An arginine stands near the end of a target helix, just beyond a stretch of small and nonpolar side chains, with a β-strand running alongside. This site belongs to a metal ABC transporter ATPase from Caballeronia, and the sequence used may be a single domain of it. Its partner here is a 94-residue minibinder.

Target sequence: MGLGMQIACLGFASPGEVERDAGAELVLLSRTAGDILDCHLTVESYDDESGRRLHRARLDMVTCDLELLPGPGMTDAESRVAIHRAFEHAEHVLRERGSGR

Starting binder: DPEEEFKRAVKIVKALVKIFGDAIDSVDFSLYEDGSLLLAFNYEGELVALLFSVDEDGGVKVRAVTREAYRELRSPEPLYSDSFDIDLLKALAQ

Folding the sequences together gives this model.
Amino acid sequence: MGLGMQIACLGFASPGEVERDAGAELVLLSRTAGDILDCHLTVESYDDESGRRLHRARLDMVTCDLELLPGPGMTDAESRVAIHRAFEHAEHVLRERGSGR
Amino acid sequence: DPEEEFKRAVKIVKALVKIFGDAIDSVDFSLYEDGSLLLAFNYEGELVALLFSVDEDGGVKVRAVTREAYRELRSPEPLYSDSFDIDLLKALAQ
Repeated sequence: MGLGMQIACLGFASPGEVERDAGAELVLLSRTAGDILDCHLTVESYDDESGRRLHRARLDMVTCDLELLPGPGMTDAESRVAIHRAFEHAEHVLRERGSGR
Repeated sequence: DPEEEFKRAVKIVKALVKIFGDAIDSVDFSLYEDGSLLLAFNYEGELVALLFSVDEDGGVKVRAVTREAYRELRSPEPLYSDSFDIDLLKALAQ
């Protein structure tokens, strides 16, 4: 069984945008995530105090040794960009963990 | 609704093409009775398969499945299967 991801969408009328972008990003992450058991993507859509629509994406990973690797929230006006940055950060974390071997 | 599920598959394939570009030349698509959607394509010489499903809490789940699991998933007959060939993928990339 391959790398799985749970997706939680908050504040969206339709989670389809998140689903499609997250799927593509999961393909890329799975190539570098040999020791990851599972991950959880949370994407929140909200209006800031000035009425501007923002998106915050966070990707948390669990290693095969059951270690939690929490991700920072990534914020952008576009959900696609927030999601990409969350995955980009996760890939960086995995690279850093592998570089000390 | 098959028409809505096809539209969903088209949107996902568009995102794949936007990210992977000409590195993929076709995408196989299968829709199952439980609402699961399986997409498969070759990327860098390896089979890549994504299973999109809804969990019991109504959340969306995506899994990158192995070649072995992909074969097993196709053993039960899907409700519908189709392919996006290179010409259709190019049209979707516009």

All structures and effects on binding described here are computed, not measured. Each variant is made from the parent, the best design so far, and its replacements are carried forward only if it improves on that parent.

## Variant 1: V65S

V65S replaces a valine on the binder's fourth strand that only grazes target G2. With this replacement, the complex is predicted to be about as stable as before. Serine grazes G2 too, while binder R63 loses its contact with target M1. Neither side chain seems to contribute much in this parent.

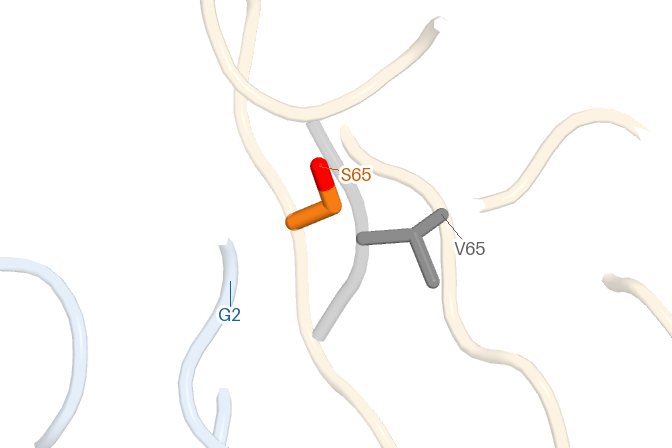
V65S beside target G2, with the old side chain in gray, the new one in orange and the target in blue. Only one of the repeated predictions is pictured each time, with dashes for its possible hydrogen bonds; the text goes by what most predictions agree on, which may be fewer bonds.

## Variant 2: A64V

A64V enlarges a fourth-strand alanine that shares a backbone hydrogen bond with target L3 and rests against target L26. Versus the parent, the variant is predicted to bind better, and it becomes the new parent.

Valine keeps both contacts, reaches target V27 and adds a backbone hydrogen bond with target G2. Binder F20 also gains contact with target A24. A β-branched side chain suits a strand, and this one probably fills nonpolar space that alanine leaves open.

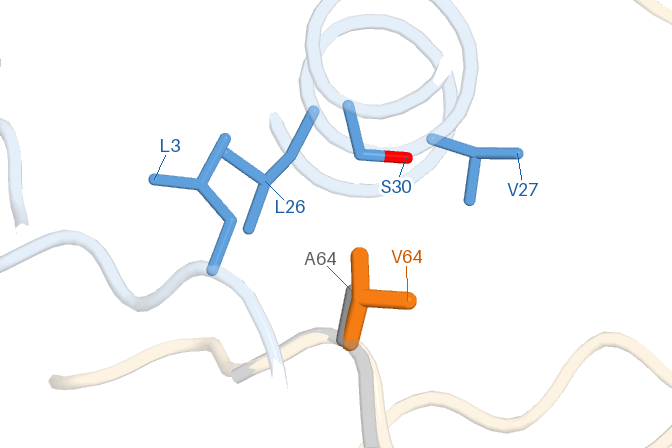
A64V with target L3, L26, V27 and S30.

## Variant 3: Y43K

Y43K replaces a tyrosine on the binder's second strand that lies against target R31, the arginine near the helix end. It would seem from the prediction that affinity is lower. Lysine sets a positive charge beside R31, whose salt bridge with binder E44 disappears, and binder V62 loses contact with target M5. Exchanging an aromatic face for a repelling charge is the likely cost.

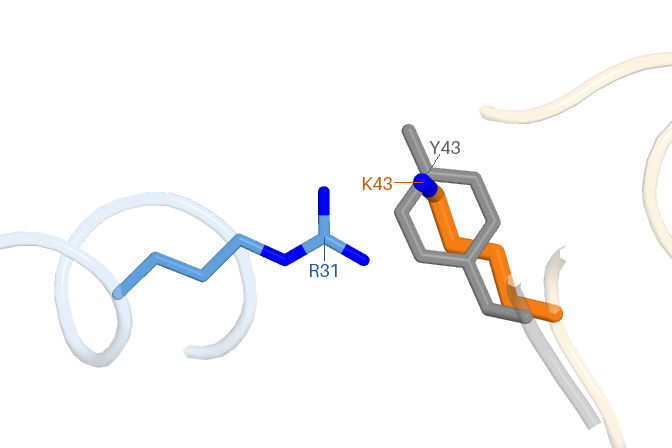
Y43K beside target R31.

## Variant 4: K61R

Binder K61, on the fourth strand, leans on target Q6. If K61R is introduced, the computed verdict is essentially no change in binding. Arginine makes the same contact, so one long, positive side chain apparently serves as well as the other.

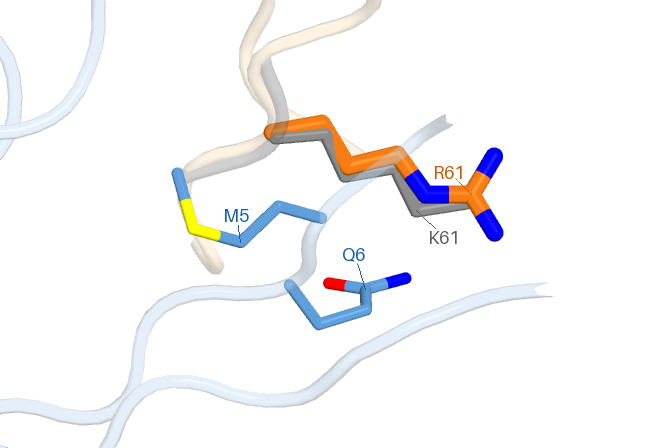
K61R with target M5 and Q6.

## Variant 5: A15G

A15G removes a methyl group on the binder's first helix that touches target R20. Think of it as a predicted upgrade to binding, and one that is carried forward.

Glycine only brushes target R20 and A24. Binder I12 also comes away from R20, while binder V65 gains contact with target M1. Removing the methyl may let the helices settle differently, but the contacts do not clearly explain the gain.

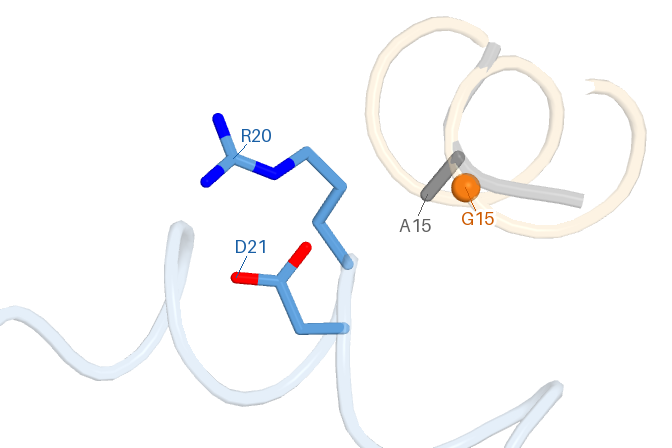
A15G with target R20 and D21.

## Variant 6: L50W

L50W replaces a leucine on the binder's third strand that covers target G23 and V27. Predicted binding goes down sharply. The variant cannot be placed reliably on the target, so its contacts are unknown. Plausibly, tryptophan is too bulky for the space between the binder's sheet and the target helix.

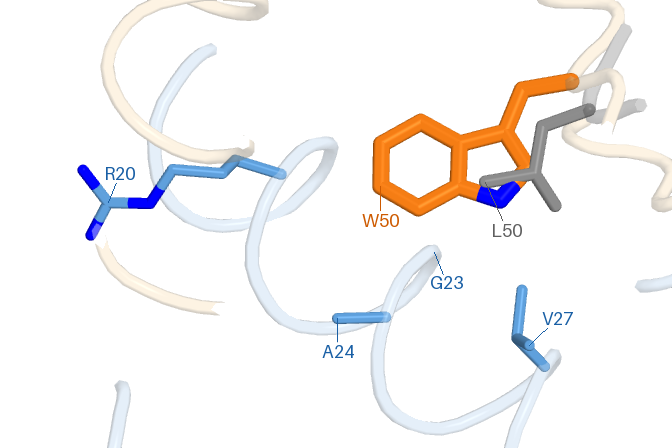
L50W with target R20, G23, A24 and V27.

## Variant 7: V60H

Binder V60, on the fourth strand, pairs its backbone with target I7 and touches target I7, P15 and E19. Assuming the binder acquires V60H, the complex is expected to be more stable, and this variant becomes the parent.

Histidine preserves the backbone bond, but its packing narrows to P15. A flat ring may fit well against proline, although the reduced contacts give no clear account of the improvement.

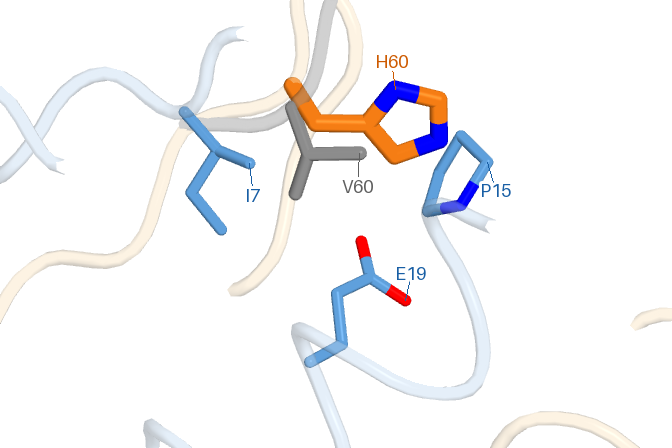
V60H with target I7, P15 and E19.

## Variant 8: A69E

A69E puts a charge on the binder's second helix, where alanine scarcely reaches target M1. Compared with the parent, the variant is modelled to bind about equally well. Glutamate skims target M1 and G2. Binder R63 and V64 lose their hydrogen bonds to G2, and binder V65 leaves M1, which suggests that these contacts at the tip of the target chain matter little.

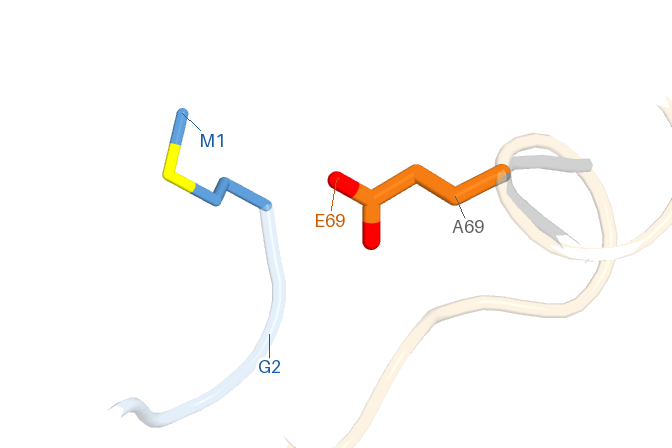
A69E with target M1 and G2.

## Variant 9: V48N

Binder V48, on the third strand, sits against target V27. V48N would seem to leave predicted affinity about where it was. Asparagine still touches V27, and the position may be exposed enough for its amide to stay hydrated.

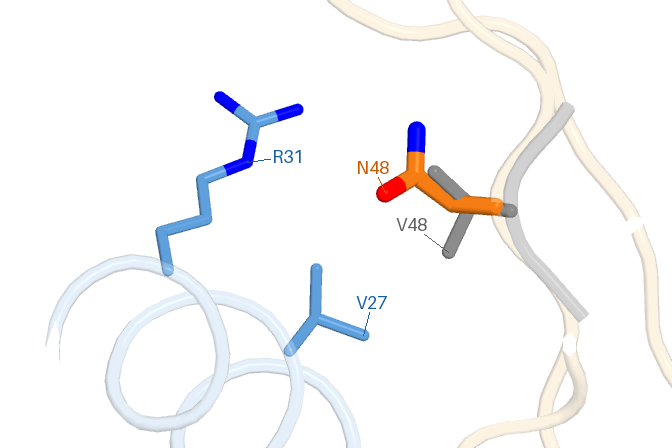
V48N with target V27 and R31.

## Variant 10: I12N

In the current parent, binder I12 on the first helix rests on target E19. If I12N is introduced, no appreciable change in binding is predicted. Asparagine hydrogen-bonds to the backbone of target R20, and binder V65 loses contact with target M1. The new polar bond may roughly repay the lost packing.

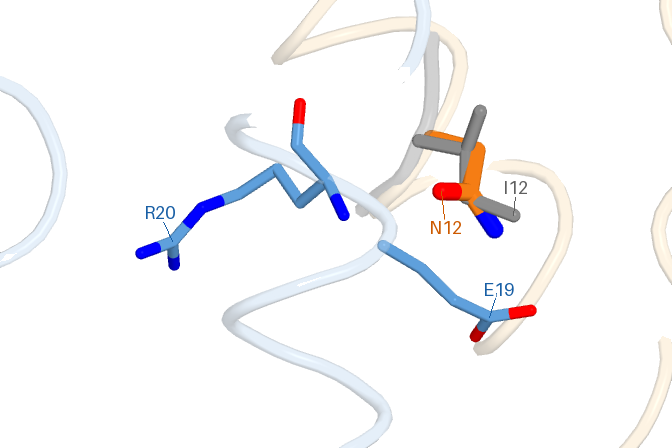
I12N with target E19 and R20.

## Variant 11: I12E, Y43Q and A69F

I12E, Y43Q and A69F arrive together. In the parent, binder I12 touches target E19, binder Y43 lies against target R31, and binder A69 grazes target M1. The combination amounts to a large downgrade in predicted binding.

Binder E12 hydrogen-bonds to the backbone of target R20 but presses a negative charge against E19. Binder Q43 hydrogen-bonds to R31, and binder F69 meets M1, which binder V65 leaves. The salt bridges from binder R8 to target E19 and from binder E44 to target R31 both vanish. Disrupted charge pairing is a likely cause, though no single replacement can be blamed.

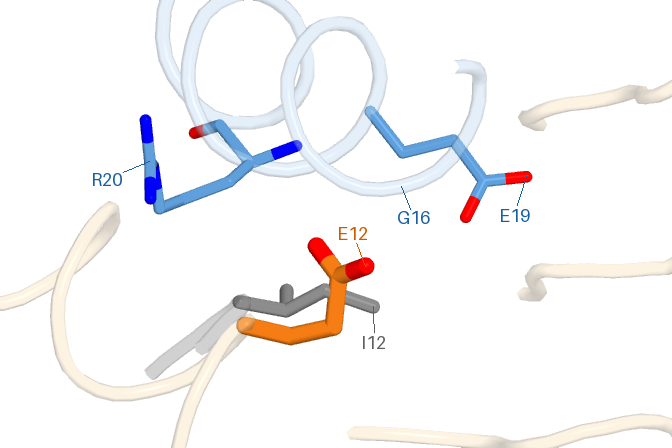
I12E with target G16, E19 and R20.

## Variant 12: R63T

Binder R63, on the fourth strand, touches target M1 and G4 and hydrogen-bonds to the backbone of target G2. With R63T, computed binding stays roughly put.

Threonine lies against G2 and G4. Binder K61 also reaches G4, while target M1 gains a backbone bond with binder T66 and a contact with binder A69. Binder V64 loses its backbone bond with G2. The gains and losses appear to cancel.

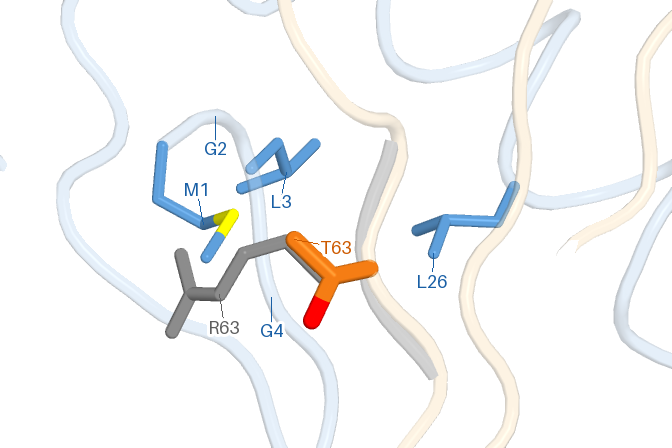
R63T with target M1, G2, L3, G4 and L26.

## Variant 13: F20Y

Binder F20, on the first helix, nestles among target A24, V27 and L28. Should the binder acquire F20Y, the complex is predicted to be far less stable.

Tyrosine still touches A24 and hydrogen-bonds to its backbone, but loses V27 and L28. Binder V65 also leaves target M1. Accommodating the hydroxyl probably draws the ring off its nonpolar patch, at a cost the hydrogen bond cannot repay.

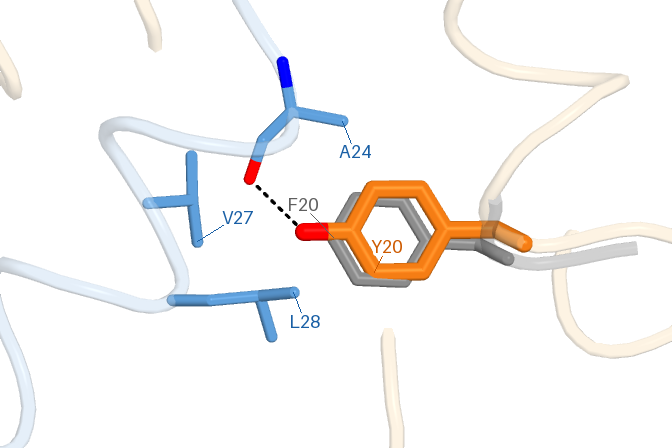
F20Y with target A24, V27 and L28.

## Variant 14: K18T

K18T replaces a lysine on the binder's first helix that touches target R80, although both are positive. Against the parent, the variant is expected to bind about as well. Threonine hardly reaches R80, so relief from repulsion may be offset by lost packing.

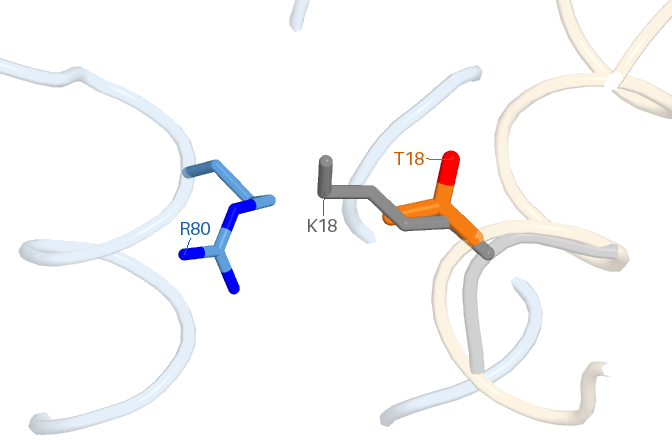
K18T beside target R80.

## Variant 15: L16V

L16V shortens a leucine on the binder's first helix that rests on target A24. Modelled affinity appears to be lower. Valine only brushes A24, although binder I19 and F52 gain contacts with target E25 and G23, respectively. A target alanine projects very little, so the binder probably has to supply the reach.

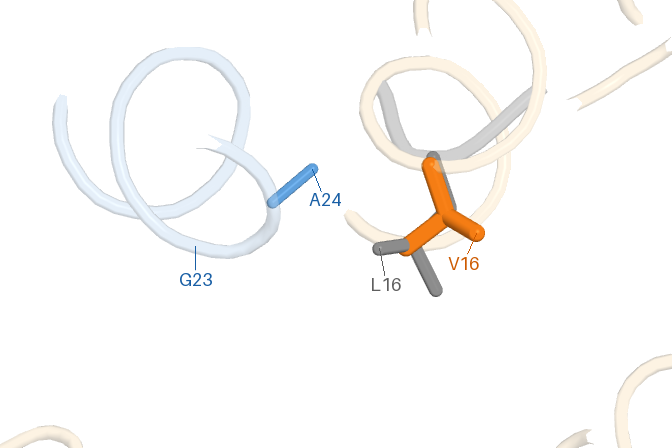
L16V with target G23 and A24.

## Variant 16: L16F

L16F puts an aromatic ring in place of the same leucine, which touches target A24. If it is introduced, the predicted verdict is impaired binding.

Phenylalanine covers target G23 and A24, while binder L50 loses G23. Binder I19, F52 and H60 gain contacts with target E25, G23 and I7, respectively. The ring may crowd L50 from its place, so that added contacts do not make a better fit.

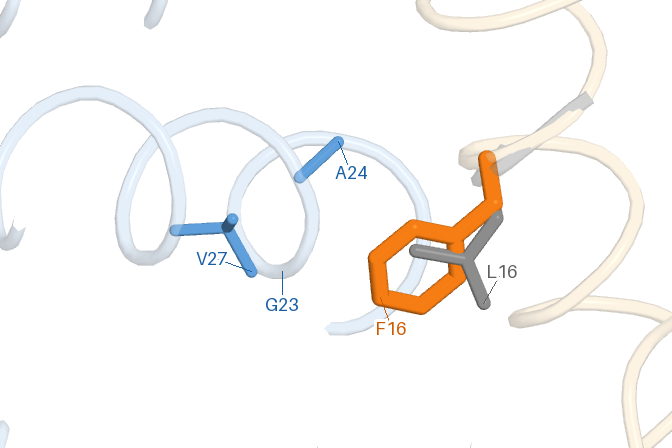
L16F with target G23, A24 and V27.

## Variant 17: L16I

L16I exchanges the leucine facing target A24 for its isomer. Think of it as roughly neutral for predicted binding. Isoleucine holds the A24 contact, and binder F52 gains target G23. Taken with valine and phenylalanine, this suggests that size matters more here than branching.

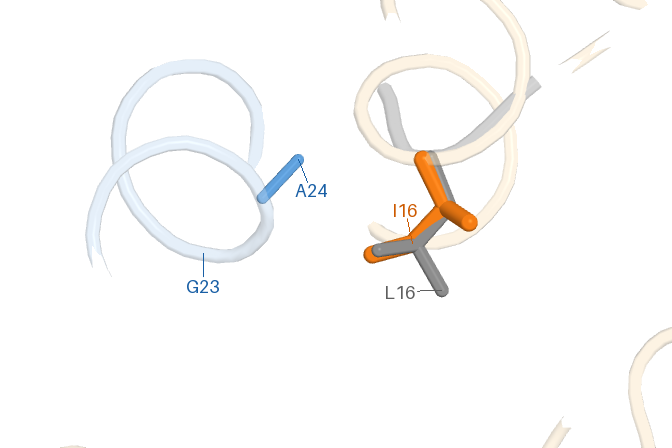
L16I with target G23 and A24.

## Variant 18: R63Y

R63Y replaces the binder arginine that touches target M1 and G4 and bonds to the backbone of target G2. Expected binding holds about level. Tyrosine keeps M1 and G4 without the hydrogen bond, while binder F52 gains target G23 and binder T66 loses M1. As with threonine, arginine's charge and hydrogen bond seem dispensable.

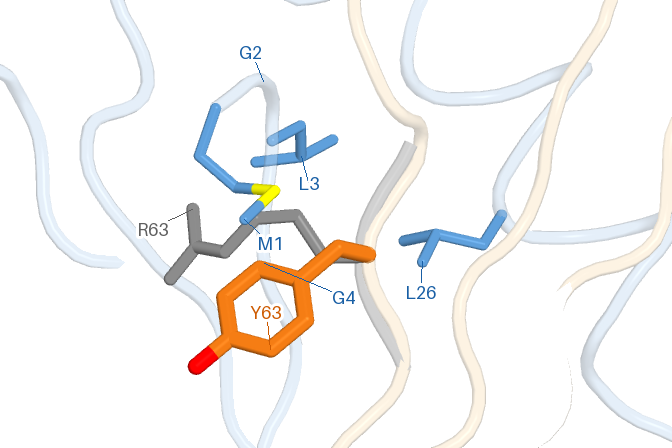
R63Y with target M1, G2, L3, G4 and L26.

## Variant 19: K11S, V62I and R63T

Binder K11, on the first helix, skims target G16, E17 and R20. Binder V62, on the fourth strand, pairs its backbone with target M5 and touches target M5 and L26. Binder R63 contacts target M1, G2 and G4. Assuming the binder acquires K11S, V62I and R63T, the complex is predicted to be more stable, and all three are kept.

Serine only grazes G16 and R20. Isoleucine retains valine's contacts and extends to target I7 and A22. Threonine lies against M1, G2 and G4, with the same gains and losses among its neighbors as in variant 12. Since R63T alone makes little predicted difference, fuller packing by binder I62 is an attractive explanation, but its effect cannot be separated from those of the accompanying replacements.

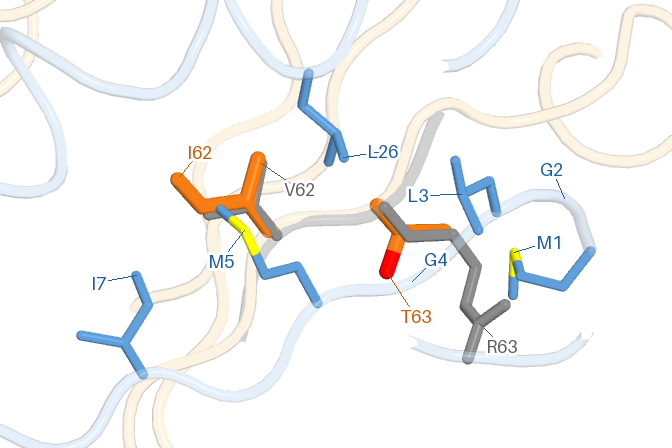
V62I and R63T with target M1, G2, L3, G4, M5, I7 and L26.

## The design and its site

Variant 19 is the best design overall. It carries K11S, A15G, V60H, V62I, R63T and A64V, and is predicted to bind far better than the starting binder, with a confidently modelled interface.

Final binder: DPEEEFKRAVSIVKGLVKIFGDAIDSVDFSLYEDGSLLLAFNYEGELVALLFSVDEDGGHKITVVTREAYRELRSPEPLYSDSFDIDLLKALAQ

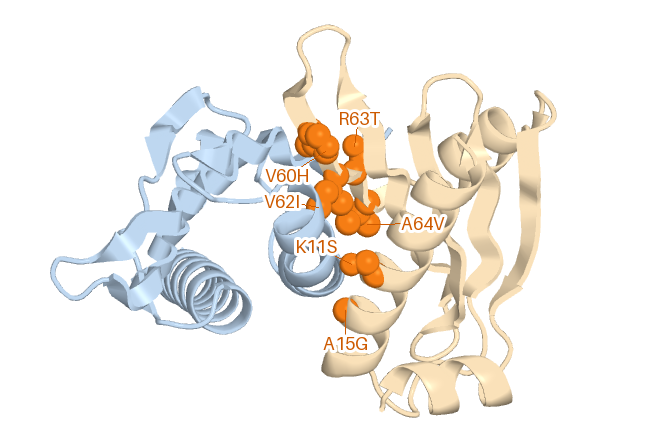
The whole final complex, with the target in pale blue, the binder in pale orange and the side chains that differ from the start as orange spheres.

The predictions favor a binder strand whose positions 60, 62 and 64 pair through their backbones with target I7, M5 and L3. Histidine suits position 60, and branched nonpolar side chains at 62 and 64 reach across to the target helix. Against that helix, the predictions favor phenylalanine at binder position 20, leucine or isoleucine at 16, leucine at 50 and glycine at 15. Salt bridges from binder R8 to target E19 and from binder E44 to target R31 flank this nonpolar center, with binder Y43 lying against R31.

Binder positions 18, 48, 61, 63, 65 and 69 tolerate the single replacements tried, and position 12 accepts asparagine. The predictions disfavor a hydroxyl on the ring at 20, tryptophan at 50, a smaller or larger side chain at 16, and new like charges beside target E19 or R31.